Fitting a nanobody to a bacterial DUF1858 domain

A methionine on a helix of our target, a bacterial DUF1858 domain-containing protein, lay at the centre of this site, with four nanobody side chains gathered around it. All the structures and binding outcomes described here were computed, not measured.

The target sequence was: MSEINITGDMTTGEVTTRWPKTKEVFSKHFGTGCFTCPAFGGEPISMACTMHSTDVNVFVGELIEAAKKN

The starting nanobody was: QVQLQESGGGLVQAGGSLTLSCAVSGLISSTYADGWFRQAPGKEREFVAAIDWRGGTTYYTDSVKGRFTISRDNAKNTVFLQMNSLKPEDTAVYYCAAFVRNSRGYSYNNPFDLYWGQGTQVTVSS

Computed backbone of the complex, before any changes:
Amino acid sequence: MSEINITGDMTTGEVTTRWPKTKEVFSKHFGTGCFTCPAFGGEPISMACTMHSTDVNVFVGELIEAAKKN
Amino acid sequence: QVQLQESGGGLVQAGGSLTLSCAVSGLISSTYADGWFRQAPGKEREFVAAIDWRGGTTYYTDSVKGRFTISRDNAKNTVFLQMNSLKPEDTAVYYCAAFVRNSRGYSYNNPFDLYWGQGTQVTVSS
Repeated sequence: MSEINITGDMTTGEVTTRWPKTKEVFSKHFGTGCFTCPAFGGEPISMACTMHSTDVNVFVGELIEAAKKN
Repeated sequence: QVQLQESGGGLVQAGGSLTLSCAVSGLISSTYADGWFRQAPGKEREFVAAIDWRGGTTYYTDSVKGRFTISRDNAKNTVFLQMNSLKPEDTAVYYCAAFVRNSRGYSYNNPFDLYWGQGTQVTVSS
């Protein structure tokens, strides 16, 4: 319960499915359109961050905080 | 470890087409995906397109969707970017890139090192 372990090696789909509140972080950094992209869900978070010029450490930290709100 | 060599850049009229190629060599078995980035004068390098090695899944930045197509020839270890309906704002140095998996540990937030080619200039005149 108290341990949220999200890393840049996990896929975007895996994280958003397990912790639905993390979708807010994706929308904030990548825009709401990212969920309609055919490739969304299969890519590692670190790769998604690179493709969107987003700092992976900042992004993962925000994902962890959002996951706690589930 | 991984070497990348771009080719196919040049000068083209607006509305025209151009195909970029990227020959990938070295220790390619660790490569997860190949892609293209571009950098216009005075701007940050930006993502254009990528293709992963296993599933062939393609990724595009919004400004190029419907105009650019990325593909890969696995036999030749070569990545292609077909650029159609080119616009002056597509003018940039285009870099081939490889996402290469590293072995830094289970809790690693960035499992990829990024390797770059030298770049090829694409100029789109109006």

Numbering ran sequentially along each chain, with no antibody scheme. That methionine was the target's M47, surrounded by the binder's Y32, A33, Y59 and F99. Mutations were always in the binder, and each candidate was built on and compared with the baseline, the best design so far.

We began with T58F and N109S. In CDR2, T58 had only grazed target A39, while N109 in CDR3 had hydrogen-bonded to target N57 and rested against V60. The candidate ranked far lower and was dropped. It had no reliable bound pose. Serine may have been too short to do the asparagine's work, though the bulky phenylalanine could also have interfered.

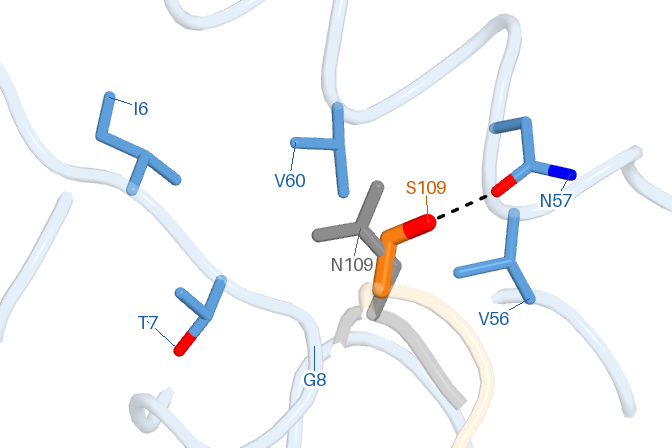
N109S near target N57 and V60, with the old side chain gray, the new one orange and target residues blue. The close-ups each come from a single predicted structure, whose polar contacts are dashed; a bond that most other predictions lack is treated as absent in the text.

Next came F99L and F112L, both in CDR3. F99 had lain against target M47 and T50, and F112 against target P44. Predicted affinity decreased sharply, and no convincing complex emerged. Leucine kept the hydrophobic character, so perhaps one or both sites needed the broad face of a ring.

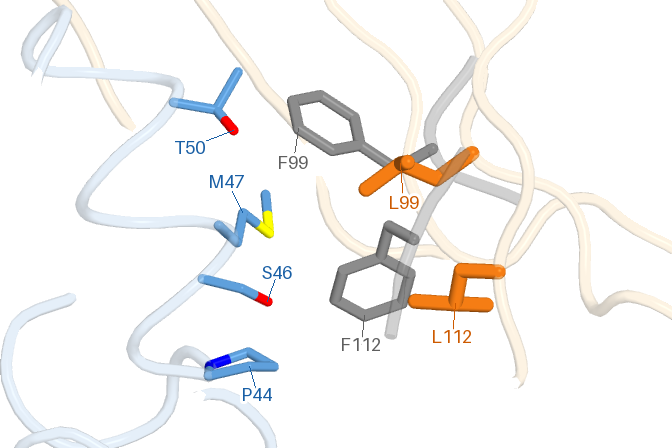
F99L and F112L beside target P44, S46, M47 and T50.

N109F with F112Q replaced the asparagine bonded to target N57 and the ring on target P44. This pair was predicted to be very harmful. With no dependable pose, we could only infer that a polar contact and a nonpolar one had each received the opposite chemistry.

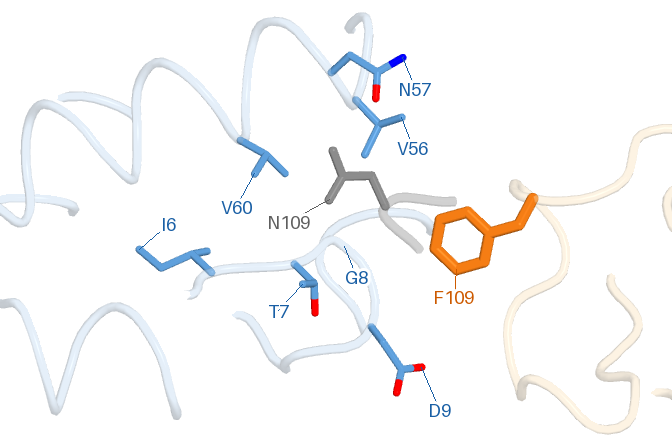
N109F near target G8, N57 and V60.

F99M and N110H changed the binder's contacts with target M47 and T50 and with target V56, respectively. The result was expected to be a much weaker binder. Its placement was uncertain; a flexible methionine may have substituted poorly for a rigid ring, or histidine may have crowded the valine.

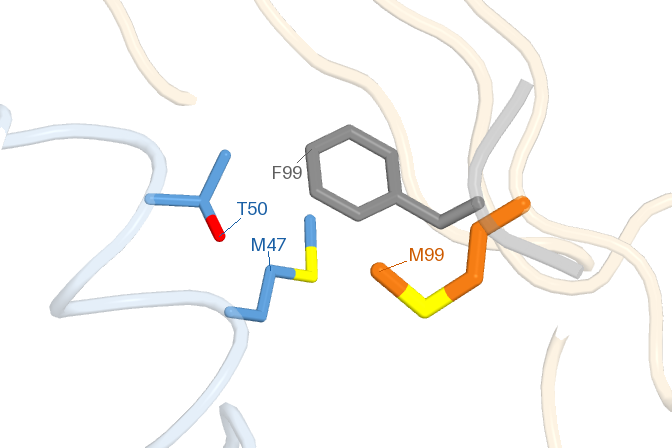
F99M beside target M47 and T50.

Then T57I, at a threonine touching target A39, accompanied N109S, which again removed the amide bonded to target N57. The candidate ranked far below the baseline. It too lacked a credible pose, and the shared serine cast suspicion on position 109 without isolating it.

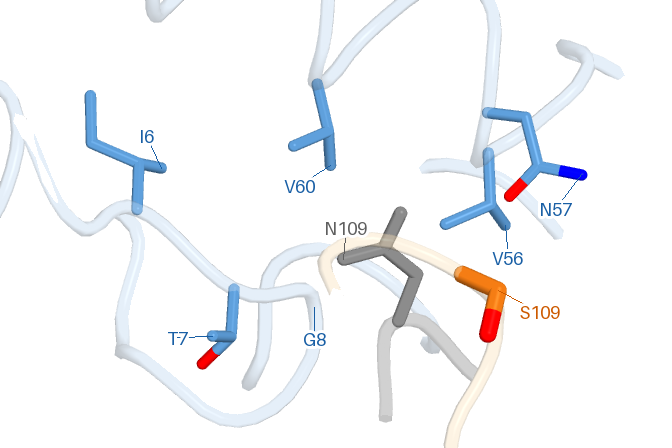
N109S with target G8, V56, N57 and V60.

Y59H was paired with F99L. In CDR2, Y59 had spanned target A39, E43, M47 and M51, while F99 had covered target M47 and T50. The mutations were predicted to diminish binding greatly. No pose could be trusted, plausibly because two of the methionine's neighbours shrank at once.

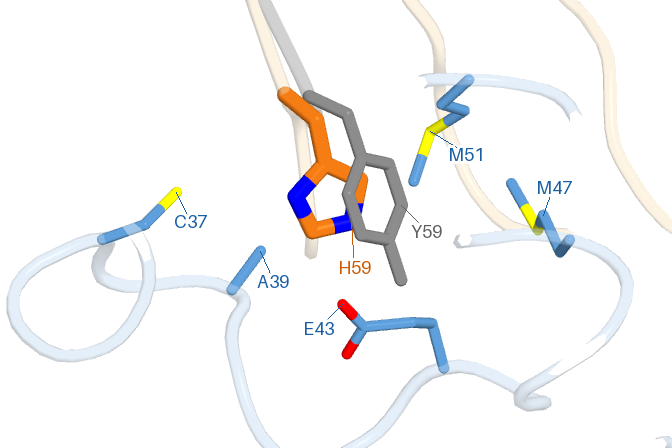
Y59H near target A39, E43, M47 and M51.

F99Y added a hydroxyl to the ring on target M47 and T50, and R101N removed a salt bridge to target D9. Predicted affinity fell steeply, so the starting design remained the baseline. The model found no settled pose. Losing the positive charge by the aspartate was one possible cause.

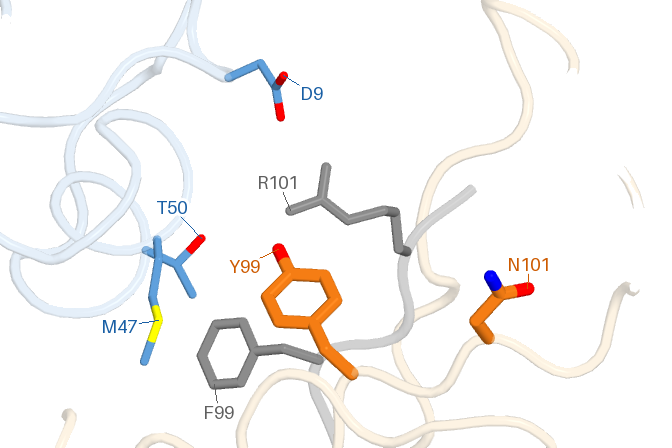
F99Y and R101N with target D9, M47 and T50.

D52R and S107R put arginines at two positions that had made no steady contact. This candidate ranked higher and became the baseline. R52 hydrogen-bonded to the backbone of target G42, and the backbone of R107 bonded to target D9, although binder A33 and N110 lost their packing. Extra positive charge probably suited a site bearing the acidic D9 and E43.

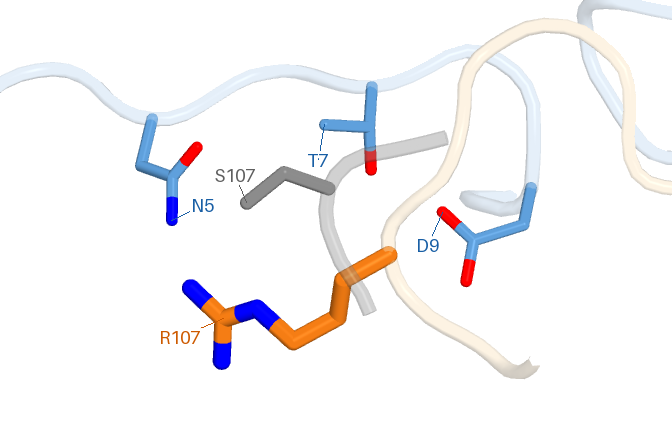
S107R near target N5, T7 and D9.

On that design came S29E and Y108T. S29 had made no lasting contact, and Y108 had shared a backbone-to-backbone hydrogen bond with target D9. Predicted affinity increased, and both were carried forward. E29 stayed out of contact and R52 lost its bond, but the backbone of T108 now paired with those of target G8 and D9 and made a further bond to D9. A smaller side chain may have let the two loops draw together.

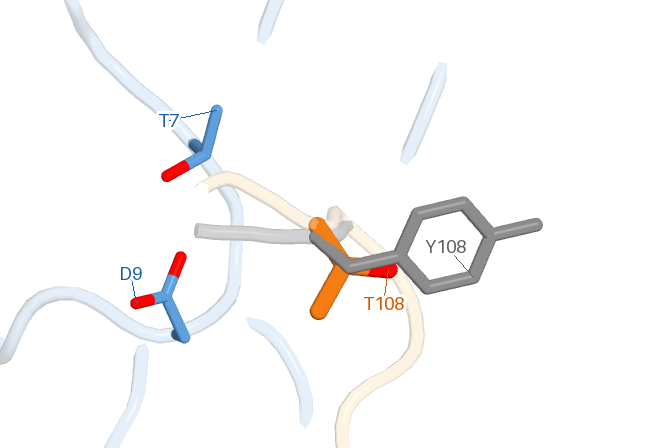
Y108T beside target T7 and D9.

Y32I and N109L followed. Y32 in CDR1 had covered target P44 and M47; N109 by now bonded to target N57 and the G8 backbone and touched V56 and V60. The pair was predicted to be harmful. I32 scarcely reached P44, and L109 lay against N57 and V60 without hydrogen bonds. T108 also lost its bonds to D9. New contacts from binder A33 and R52 apparently could not compensate.

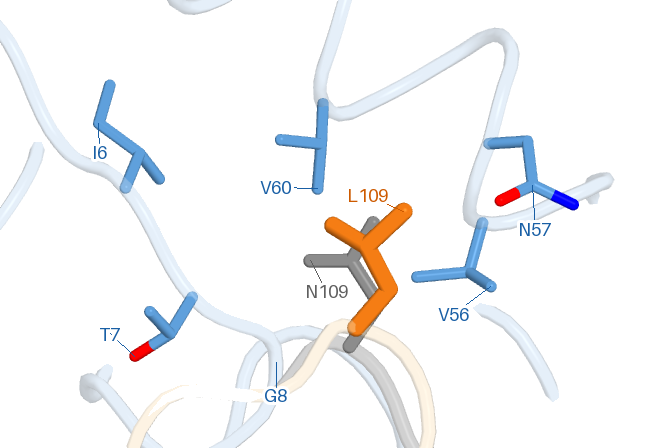
N109L among target G8, V56, N57 and V60.

R107S and T108Y restored two starting residues, replacing an arginine bonded to target N5 and the threonine bonded to target G8 and D9. The candidate ranked far lower. Neither restored residue held a steady contact, although binder R101 regained its salt bridge to D9. Since R52 and E29 were still present, this pointed to positions 107 and 108, as a pair, as important to the earlier gains.

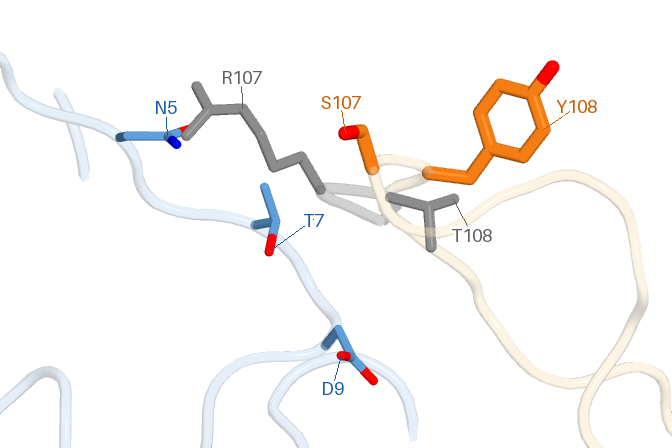
R107S and T108Y near target N5, T7 and D9.

Y32L and P111L changed the ring over target P44 and M47 and a proline nestled against target G8, D9 and S46. We obtained what was expected to be a far weaker binder, with no well-defined pose. Proline restricts the backbone, so its loss may have loosened CDR3, on top of losing the tyrosine's cover.

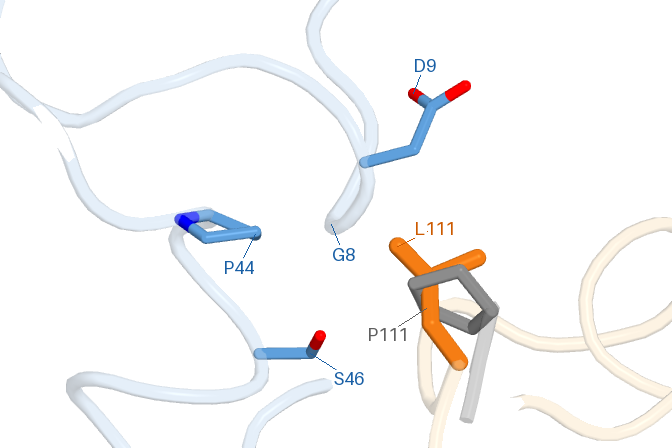
P111L with target G8, D9, P44 and S46.

R107E reversed the charge of the residue bonded to target N5, while N109G removed the side chain lying among target G8, V56, N57 and V60. Together they were predicted to diminish binding severely. No reliable complex formed in the model. Repulsion from target D9 and a more flexible loop were both plausible reasons.

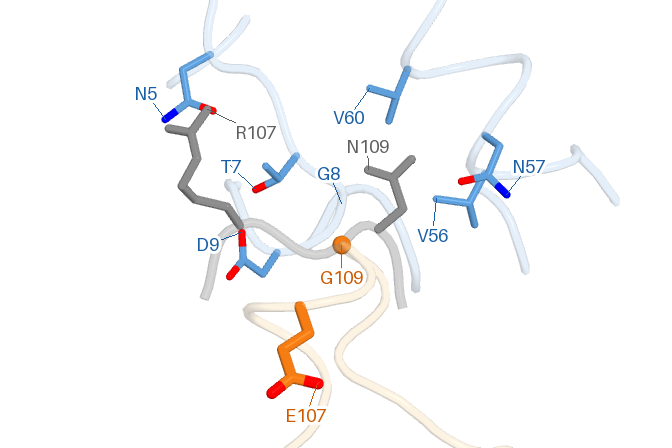
R107E and N109G near target N5, D9, N57 and V60.

T31I and Y106R altered two residues without steady target contacts. They were predicted to boost binding, and this became the baseline. I31 still made no stable contact, R106 just brushed target D9, and binder A33 returned to target M47. These contacts explained little, though another positive charge near the aspartate may have helped.

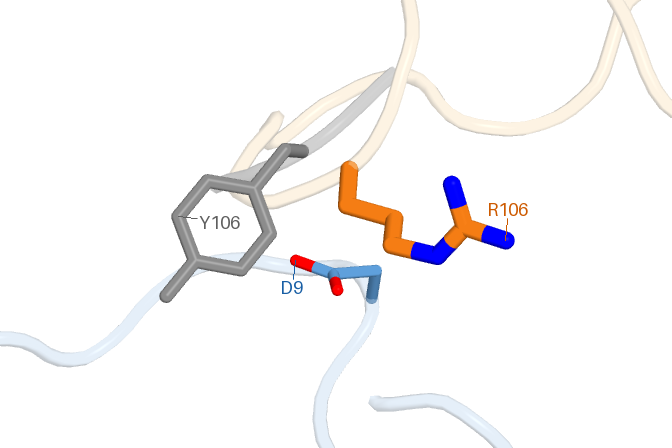
Y106R near target D9.

Y59S and T108I came next, at the tyrosine spanning target A39, E43, M47 and M51 and the threonine bonded to target G8 and D9. The candidate ranked lower. I108 kept all those backbone bonds, so they did not require threonine's hydroxyl. S59, however, hardly touched M51, and binder A33 left M47. The lost packing seemed to outweigh a new hydrogen bond from Y32 and a salt bridge from R52, both to target E43.

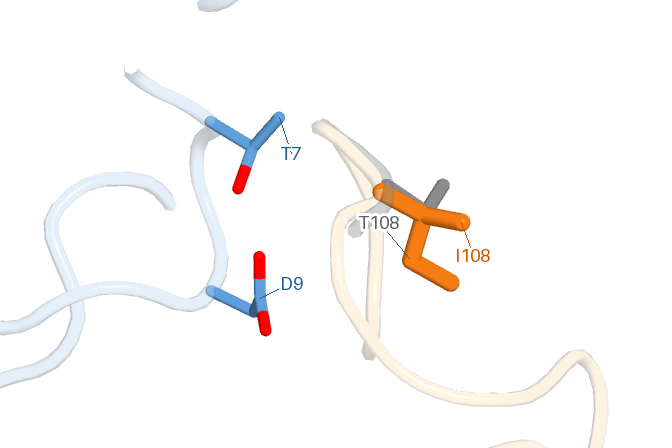
T108I beside target T7 and D9.

Y32M and N109Q replaced the ring on target P44 and M47 and lengthened the amide bonded to target G8 and N57. Predicted affinity decreased. M32 kept both contacts, and Q109 kept G8 and V60 but lost N57 and V56. Binder F112 slid from target P44 to S46 and M47, A33 lost its contact, and R52 regained G42. Glutamine was perhaps too long for the space that asparagine filled.

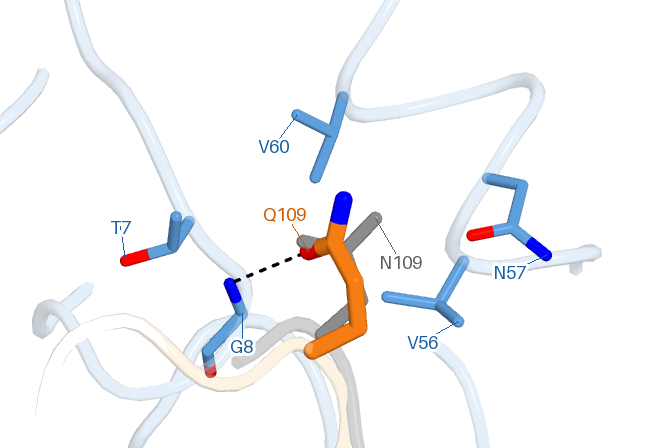
N109Q near target G8, V56, N57 and V60.

Y59F removed the hydroxyl from the ring across target A39, E43, M47 and M51, and R107E replaced the arginine bonded to target D9 and the N5 backbone. This was predicted to be very harmful. F59 kept all the tyrosine's packing, whereas E107 lost hold of the target and T108 lost part of its bonding. A negative charge near D9 was the likelier cause.

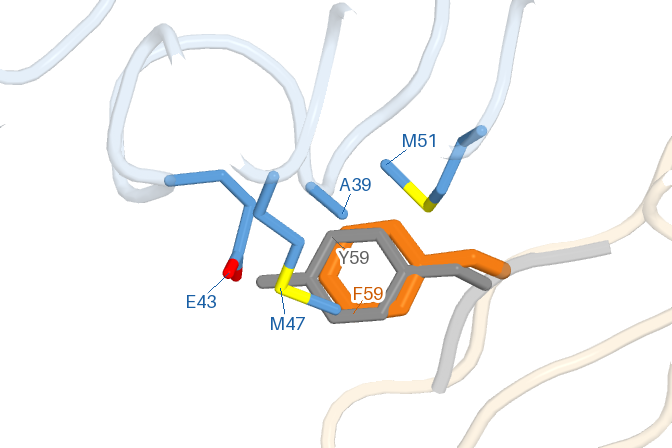
Y59F against target A39, E43, M47 and M51.

Y59T and F99Y changed two rings that shared target M47, one also reaching A39, E43 and M51, the other T50. The candidate was expected to be a weaker binder. Y99 kept its packing and added a hydrogen bond to T50, and binder Y32 gained one to E43. But T59 held only M51, and framework residue F37 lost target T50. Once more, added polar bonds seemed not to repay lost packing.

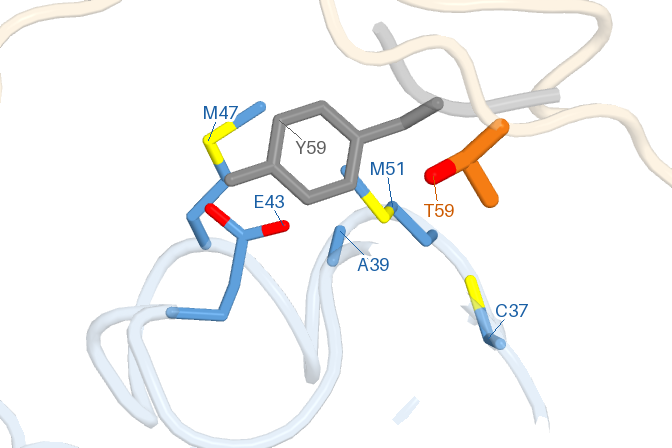
Y59T near target A39, E43, M47 and M51.

W53V, at a tryptophan with no steady contact, was combined with R107E, at the arginine bonded to target N5 and D9. The pair ranked far lower. Neither new residue engaged the target, and T108 lost all its bonds to G8 and D9. Every candidate carrying E107 had now fallen sharply, consistent with charge repulsion, though that mutation was never tested alone.

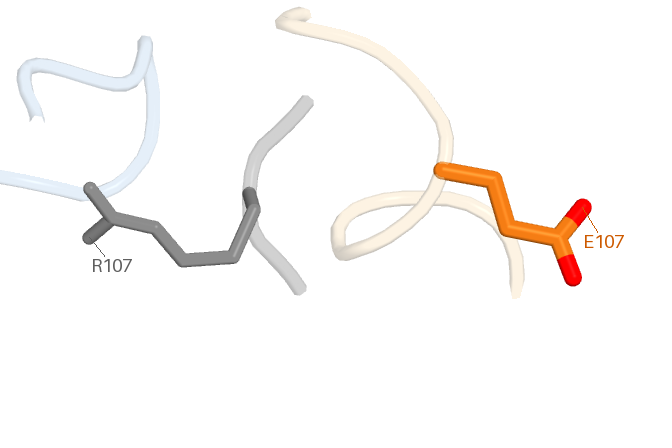
R107E, with no target residue near enough to be drawn.

The best design therefore carried S29E, T31I, D52R, Y106R, S107R and Y108T. It ranked far higher than the start, with a moderately confident predicted interface.

Its sequence was: QVQLQESGGGLVQAGGSLTLSCAVSGLIESIYADGWFRQAPGKEREFVAAIRWRGGTTYYTDSVKGRFTISRDNAKNTVFLQMNSLKPEDTAVYYCAAFVRNSRGRRTNNPFDLYWGQGTQVTVSS

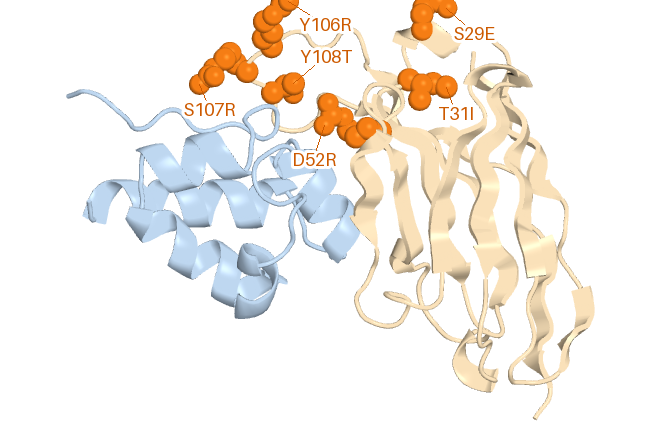
The final complex, with the target pale blue, the binder pale orange and side chains differing from the start as orange spheres.

So what did this target want? The predictions favored broad hydrophobic cover around its P44, M47, T50 and M51, supplied by aromatic rings at binder positions 32, 59, 99 and 112 and by framework residues F37 and F47. Along the target's loop from N5 to D9, they favored arginine at binder position 107, with positive charge nearby, and a compact residue such as threonine at 108, whose backbone made the bonds. They also favored keeping binder P111, and N109 as the link between target G8 and N57.

What the predictions disfavored was negative charge at 107, small side chains at 59, nonaromatic replacements for the rings, and every substitution tried at 109. Because mutations always came in pairs, each of these single-position preferences remained an inference.